The target was the archaeal 50S ribosomal protein L23, with this sequence: MVSNKKYKGSKHVLSMKSLIPSHREKRRYLLLKGKDLKKNFTNAIKEFVGILGLSEASPMWVKENIVSVNRKSLDKVKASLAIYSEKIELIKVSGTLKSLN

The binder was a nanobody, which started as: QVQLQESGGGLVQAGGSLRLSCAASGSHDWNTSGGWYRQAPGKQRELVAVISPRNVFLADSVKGRFTISRDNAKNTVYLQMDSLRPEDTAVYYCNARFWHRLRPMYWGQGTQVTVSS

Predicted structure:
């Protein structure tokens, strides 16, 4: 069950599924090292899998060097970083932001 | 304008090996990047391996069993597949990118790999 269940206010509506861990399993957090990370990360993905692939990965930046992506896109993202012309190091991948430390 | 031809597929028993080849003709040059995808019946096409001048990538499901390499003199990219499992059964497709990274990716017609238990 995806997050298409409705939430009232800013809190989870009562539903067995609205508090499920699958929300965390749908994202992966990447700790990165490199120059101009937001620009180069985005360009690396666009170059390998195009605008549609970038949309599917749905990158969301948490900090200058930490971005989350959809779990199903993780392999494509990792491949994109590996082949890009600018060096982008993937230091760590985690299902939660806390585990990156 | 660019044509890719996969070869080397076939039937093999679990634990066996196959080597897939992707030969490019036309103006393509593997100096930039190339890769392998696979598609099992009823499933979406999934990334298997990529090679670039700087690095290689292997999907987690095949790490330690598959190796990607290239021979630029023959304009060919290889996928060495060892310790094959029934779940590796799929049509394998190669693709290529030109040295102009904004050009469309090119695909071959695919080669069937079938791993029997």
């Amino acid at each position: 069950m995806v997050s298409n269940k409705k939430y009232k206010g800013s809190k989870h509506v009562l539903s067995m599924k609205s508090l499920i861990p699958s929300h965390r399993e749908k994202r992966r957090y990447l700790l990165l090292k490199g120059k101009d990370l937001k620009k180069n990360f985005t360009n690396a993905i666009k170059e390998f899998v195009g605008i549609l692939g970038l949309s599917e990965a749905s990158p969301m930046w948490v900090k200058e060097n930490i971005v989350s992506v959809n779990r199903k896109s993780l392999d494509k993202v990792k491949a994109s970083l590996a082949i890009y012309s600018e060096k982008i190091e993937l230091i760590k991948v985690s299902g939660t932001l806390k585990s990156l430390n | 304008q660019v044509q890719l031809q996969e070869s080397g597929g076939g039937l093999v028993q679990a634990g066996g090996s196959l080597r897939l080849s992707c030969a490019a003709s036309g103006s393509h040059d593997w100096n930039t990047s190339g890769g392998w995808y696979r598609q099992a019946p009823g499933k979406q096409r999934e990334l298997v391996a990529v090679i670039s001048p700087r690095n290689v990538f292997l999907a987690d499901s095949v790490k330690g069993r598959f190796t990607i390499s290239r021979d630029n003199a023959k304009n060919t990219v290889y996928l060495q597949m060892d310790s094959l499992r029934p779940e590796d059964t799929a049509v394998y497709y190669c693709n290529a990118r030109f040295w102009h990274r904004l050009r469309p990716m090119y695909w071959g017609q695919g080669t069937q790999v079938t791993v029997s238990s």

The site was a mostly helical surface where the target's hydrophobic F48, A79, A82 and I83 lay among the charged E47, D75 and K78. From the binder, framework L47 and CDR2 V50 met F48, while F57 in CDR2 covered D75, K78 and A79. Framework D60 paired with K78, and R97 in CDR3 hydrogen-bonded to the backbone of E47 and F48. Residues were numbered sequentially along each chain, without an antibody scheme. All structures and effects on binding came from computation, and none was measured.

The first mutant, S33T in CDR1, was predicted to stabilize the complex. Serine had only grazed the target's I83, whereas threonine rested against F48. Its extra methyl group probably gave that ring a better nonpolar partner, enough to outweigh the loss of the hydrogen bond from binder R97 to the E47 backbone. This mutant became the template, the best design so far, on which further substitutions were made and judged.

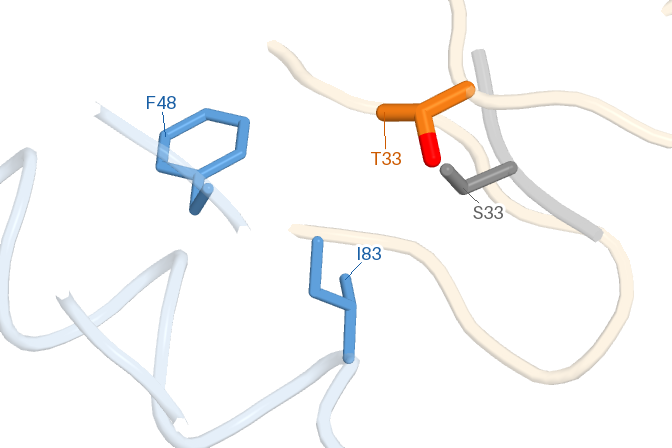
S33T beside target F48 and I83, with the old side chain in gray, the new one in orange and target residues in blue. These views use one predicted model apiece and draw its polar contacts as dashes; only those that persist from model to model count as bonds in the text.

R54K+F57A, both in CDR2, brought a large predicted loss. In the template, R54 had touched target S85, and F57 had lain across D75, K78, A79 and A82. The mutant could not be placed reliably on the target. Stripping away a broad aromatic contact was the likelier cause, although the two substitutions were not separated.

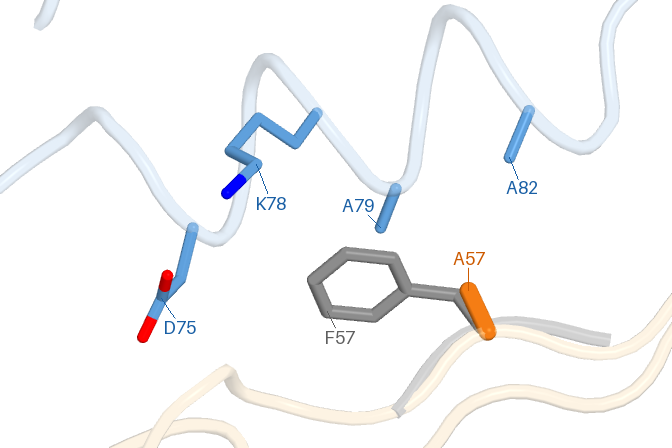
F57A, with the mutant laid onto the template's pose, near target D75, K78, A79 and A82.

With T33W+V50L+F57Y, predicted affinity was far lower. All three positions had been in contact: T33 with target F48, V50 with F48 and I83, and F57 with the helix from D75 to A82. No dependable binding arrangement emerged. Every side chain had grown, so crowding, especially around F48, was plausible, but no single substitution could be blamed.

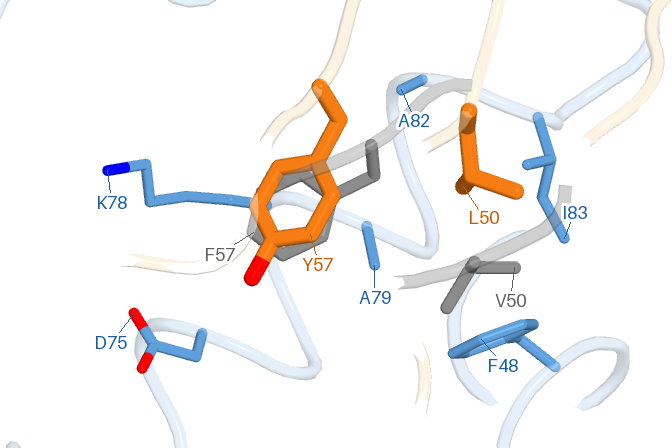
F57Y and V50L with target F48, D75, K78, A79, A82 and I83.

F57W+M105E gave a predicted gain. Tryptophan covered the same target residues as phenylalanine had, D75, K78, A79 and A82, while position 105 in CDR3 made no lasting contact in either form. The larger ring may have spread more fully over the small alanines and the aliphatic part of the lysine, though M105E could also have contributed. Both were carried forward.

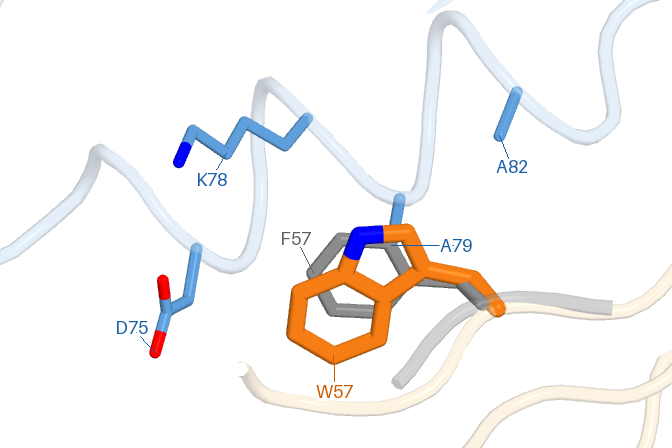
F57W against target D75, K78, A79 and A82.

In CDR3, R97V+W99L was predicted to be beneficial. R97 had leaned on target F48 and hydrogen-bonded to its backbone, whereas valine merely brushed E47 and F48. Leucine at 99 kept the contact that tryptophan had made with E47. These contacts did not explain the gain; perhaps smaller side chains let the loop settle more comfortably. The pair joined the template.

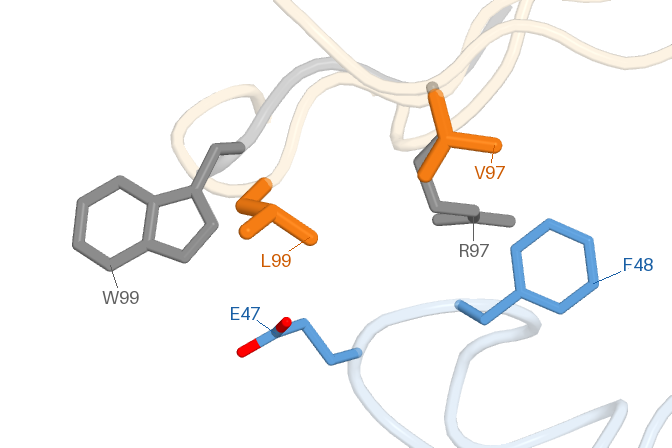
R97V+W99L near target E47 and F48, with the previous binder laid onto the new pose.

V97P was predicted to destabilize the complex. Proline actually sat more firmly against target F48 than valine, which had only skimmed it and E47. But proline also restricts the backbone and removes an amide hydrogen, and at the base of CDR3 that may have cost more than the contact returned. Valine stayed.

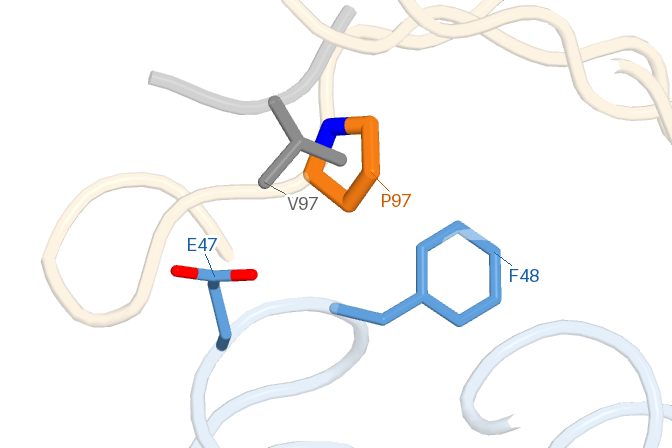
V97P beside target E47 and F48.

Predicted affinity was higher for H28T+S52R+P104E. In CDR2, arginine preserved serine's contact with target I83 and added a salt bridge to E47. Nearby, binder N55 traded a hydrogen bond to the A82 backbone for contact with I83, and binder R54 left S85. Positions 28 and 104 had no steady partner before or after. The new charge pair was the most natural explanation, though it was never tested alone, and all three substitutions entered the template.

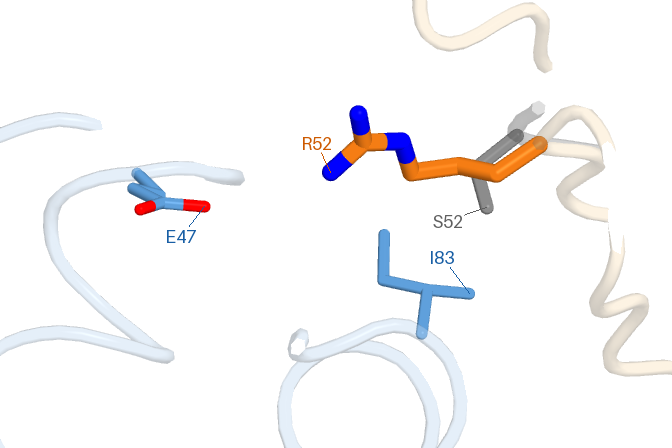
S52R with target E47 and I83.

The mutant T33P+F98A came out as a predicted loss. Proline retained threonine's contact with target F48 and also reached I83, and binder R103 gained a hydrogen bond to the K46 backbone. Position 98 stayed off the interface. Since the contacts had grown, the cost possibly lay within the binder, in a constrained CDR1 or the loss of the CDR3 ring.

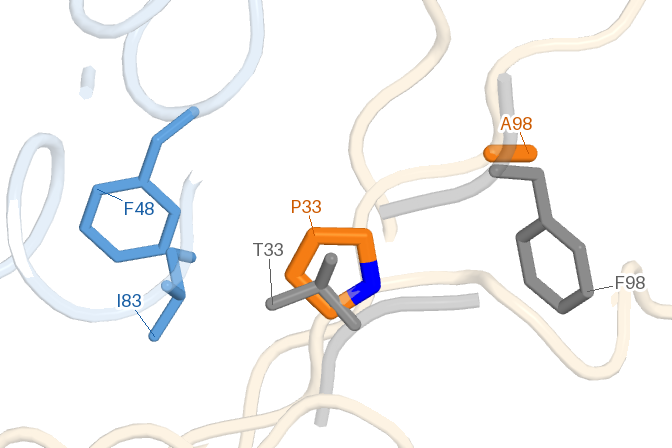
T33P+F98A, shown with target F48 and I83.

T32K+T33P was predicted to be deleterious. Proline again touched both F48 and I83 on the target, binder R52 picked up a hydrogen bond to the I83 backbone, and neither residue at 32 engaged the target. Two losses sharing T33P suggested that proline suited this part of CDR1 poorly, although it had a companion each time. The template kept T33.

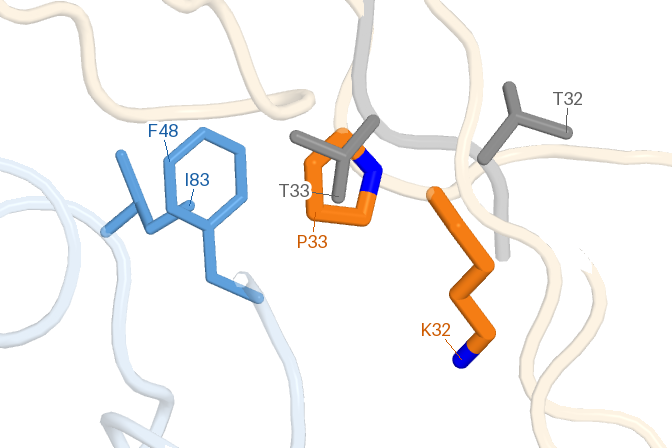
T32K+T33P, shown with target F48 and I83.

For L99F+R103T in CDR3, predicted affinity was lower. The template's R103 had hydrogen-bonded to the backbone of target E47 and F48 while lying along V49 and G50. Threonine bonded to the K46 backbone instead, keeping G50 but losing V49. Phenylalanine at 99 met E47 as leucine had, and binder V97 closed in on F48. Arginine is well suited to reaching exposed carbonyls at a helix end, so its removal probably mattered, with L99F's share unresolved.

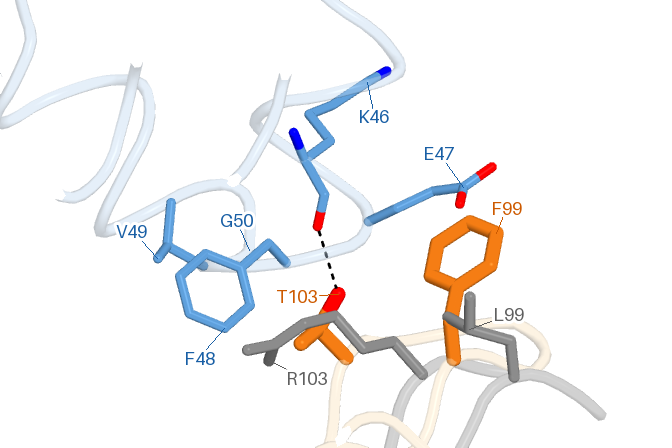
L99F+R103T along target K46, E47, F48, V49 and G50.

N31I+H100G was predicted to be neutral. Neither position, one in CDR1 and one in CDR3, held on to the target before or after. Elsewhere, binder R103 gained a hydrogen bond to the K46 backbone, and binder D60 lost its salt bridge to K78. Those shifts may have cancelled or simply been minor, and the template was unchanged.

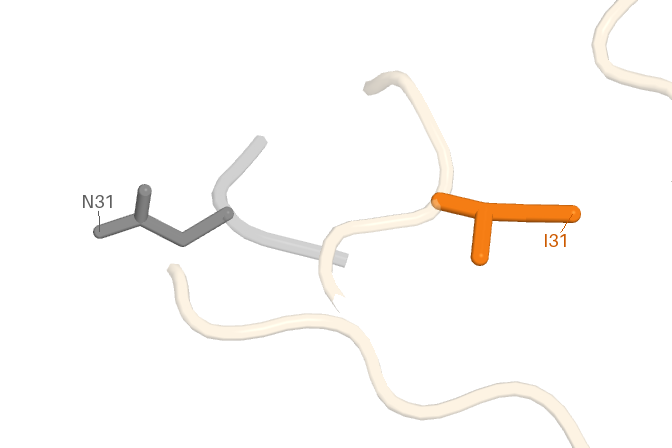
N31I, with the previous binder laid onto the new pose and no target residue near enough to draw.

W30S+W57Y produced a predicted loss. Tyrosine still covered target K78, A79 and A82, but no longer reached D75 as tryptophan had. Position 30 had no stable target contact either way. The result fitted a preference for a broad ring at 57, though removing W30 might also have disturbed CDR1. Both tryptophans were retained.

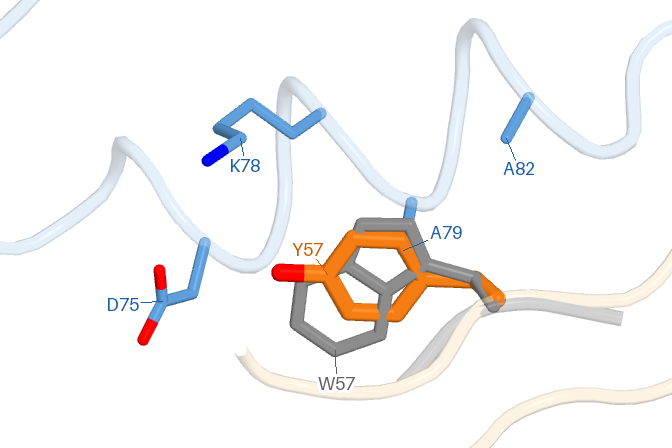
W57Y against target D75, K78, A79 and A82.

R52P+R103S was predicted to destabilize the complex severely. R52 had supplied the salt bridge to target E47 and a contact with I83, while R103 had held the stretch from E47 to G50. Without them, no trustworthy placement was found. Losing both sets of polar contacts was a likely cause, and proline may additionally have distorted CDR2.

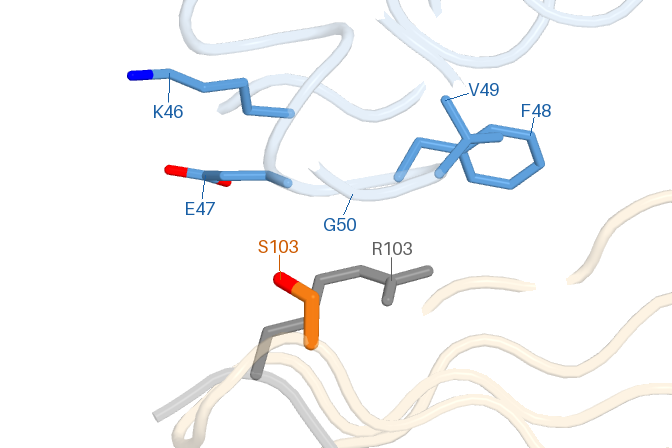
R103S with target K46, E47, F48, V49 and G50.

N31I+V56I+F98A left predicted affinity about where it was, and was not adopted. Isoleucine at 56 lightly touched target A82, where valine had made no regular contact, and positions 31 and 98 remained unengaged. Because F98A was tolerated here, proline looked more likely to have caused the earlier loss with T33P+F98A.

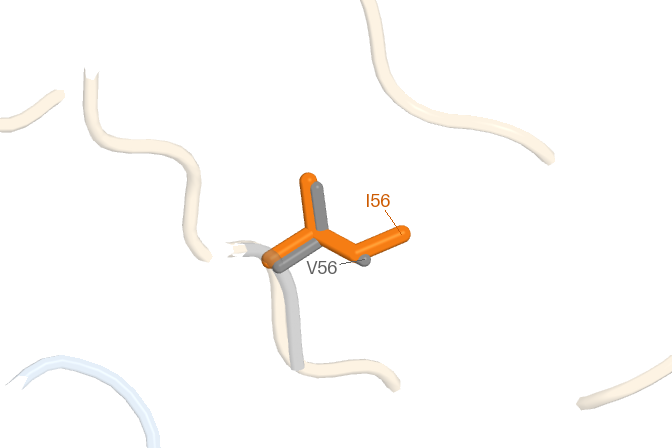
V56I from the triple mutant, with no target residue close enough to show.

V56I alone was also predicted to be neutral. The added carbon again gave only a glancing touch on target A82, apparently too little to matter even next door to the binder's W57. The template kept valine.

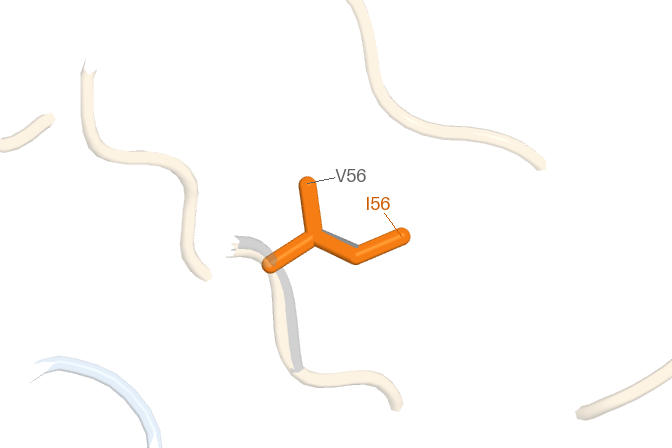
V56I as a single substitution, with no target residue within drawing range.

D29S in CDR1 brought neither a predicted gain nor a loss. Aspartate and serine both lacked a steady partner on the target. Binder R52 acquired a hydrogen bond to the I83 backbone, but that extra bond came with no clear advantage, and the substitution was set aside.

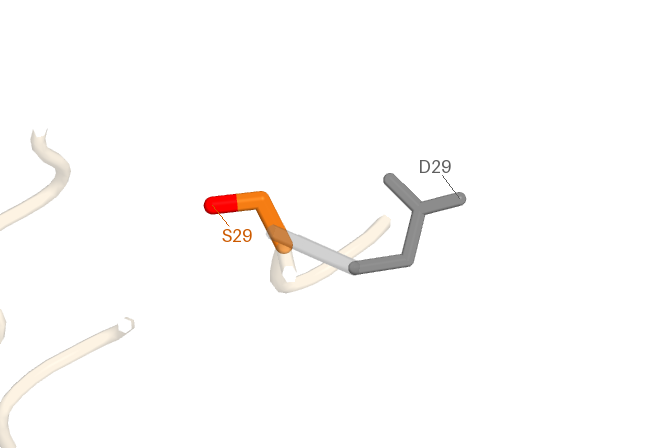
D29S, with no target residue near enough to appear.

The best design overall was therefore the template carrying H28T+S33T+S52R+F57W+R97V+W99L+P104E+M105E. Its predicted affinity was far higher than that of the starting nanobody, and its interface was modelled with confidence.

Its sequence was: QVQLQESGGGLVQAGGSLRLSCAASGSTDWNTTGGWYRQAPGKQRELVAVIRPRNVWLADSVKGRFTISRDNAKNTVYLQMDSLRPEDTAVYYCNAVFLHRLREEYWGQGTQVTVSS

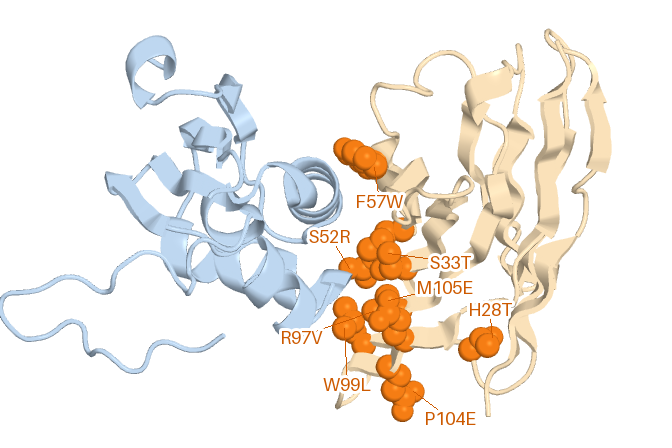
The whole final complex, with the target in pale blue, the binder in pale orange and the side chains that differ from the start as orange spheres.

Taken together, the predictions favored a binder that covered the target's F48 and I83 with modest, largely nonpolar side chains. Binder T33, L47 and V50 gathered around F48, with L47 also reaching K76, while V50, R52 and N55 met I83. Threonine at 33 was the only gain traced to a single substitution. Over the target helix from D75 to A82, the preferred designs placed a broad aromatic ring, tryptophan at 57. Binder D60 paired with K78 alongside it, although one mutant lost that bridge at no net predicted cost.

Around target E47, the predictions favored long, positively charged hydrogen-bond donors: arginine at binder position 52 for the carboxylate, and arginine at 103 for the backbone at the helix end. Valine at 97 and leucine at 99 were preferred, as a pair, to the bulkier originals. Substitutions away from the interface, at 29, 31, 56 and 100, offered little.

The predictions argued against proline at 97, and probably at 33 and 52, even where it added contact. They also disfavored mutants that shrank the ring at 57, replaced the interface arginines with short residues, or enlarged 33, 50 and 57 all at once.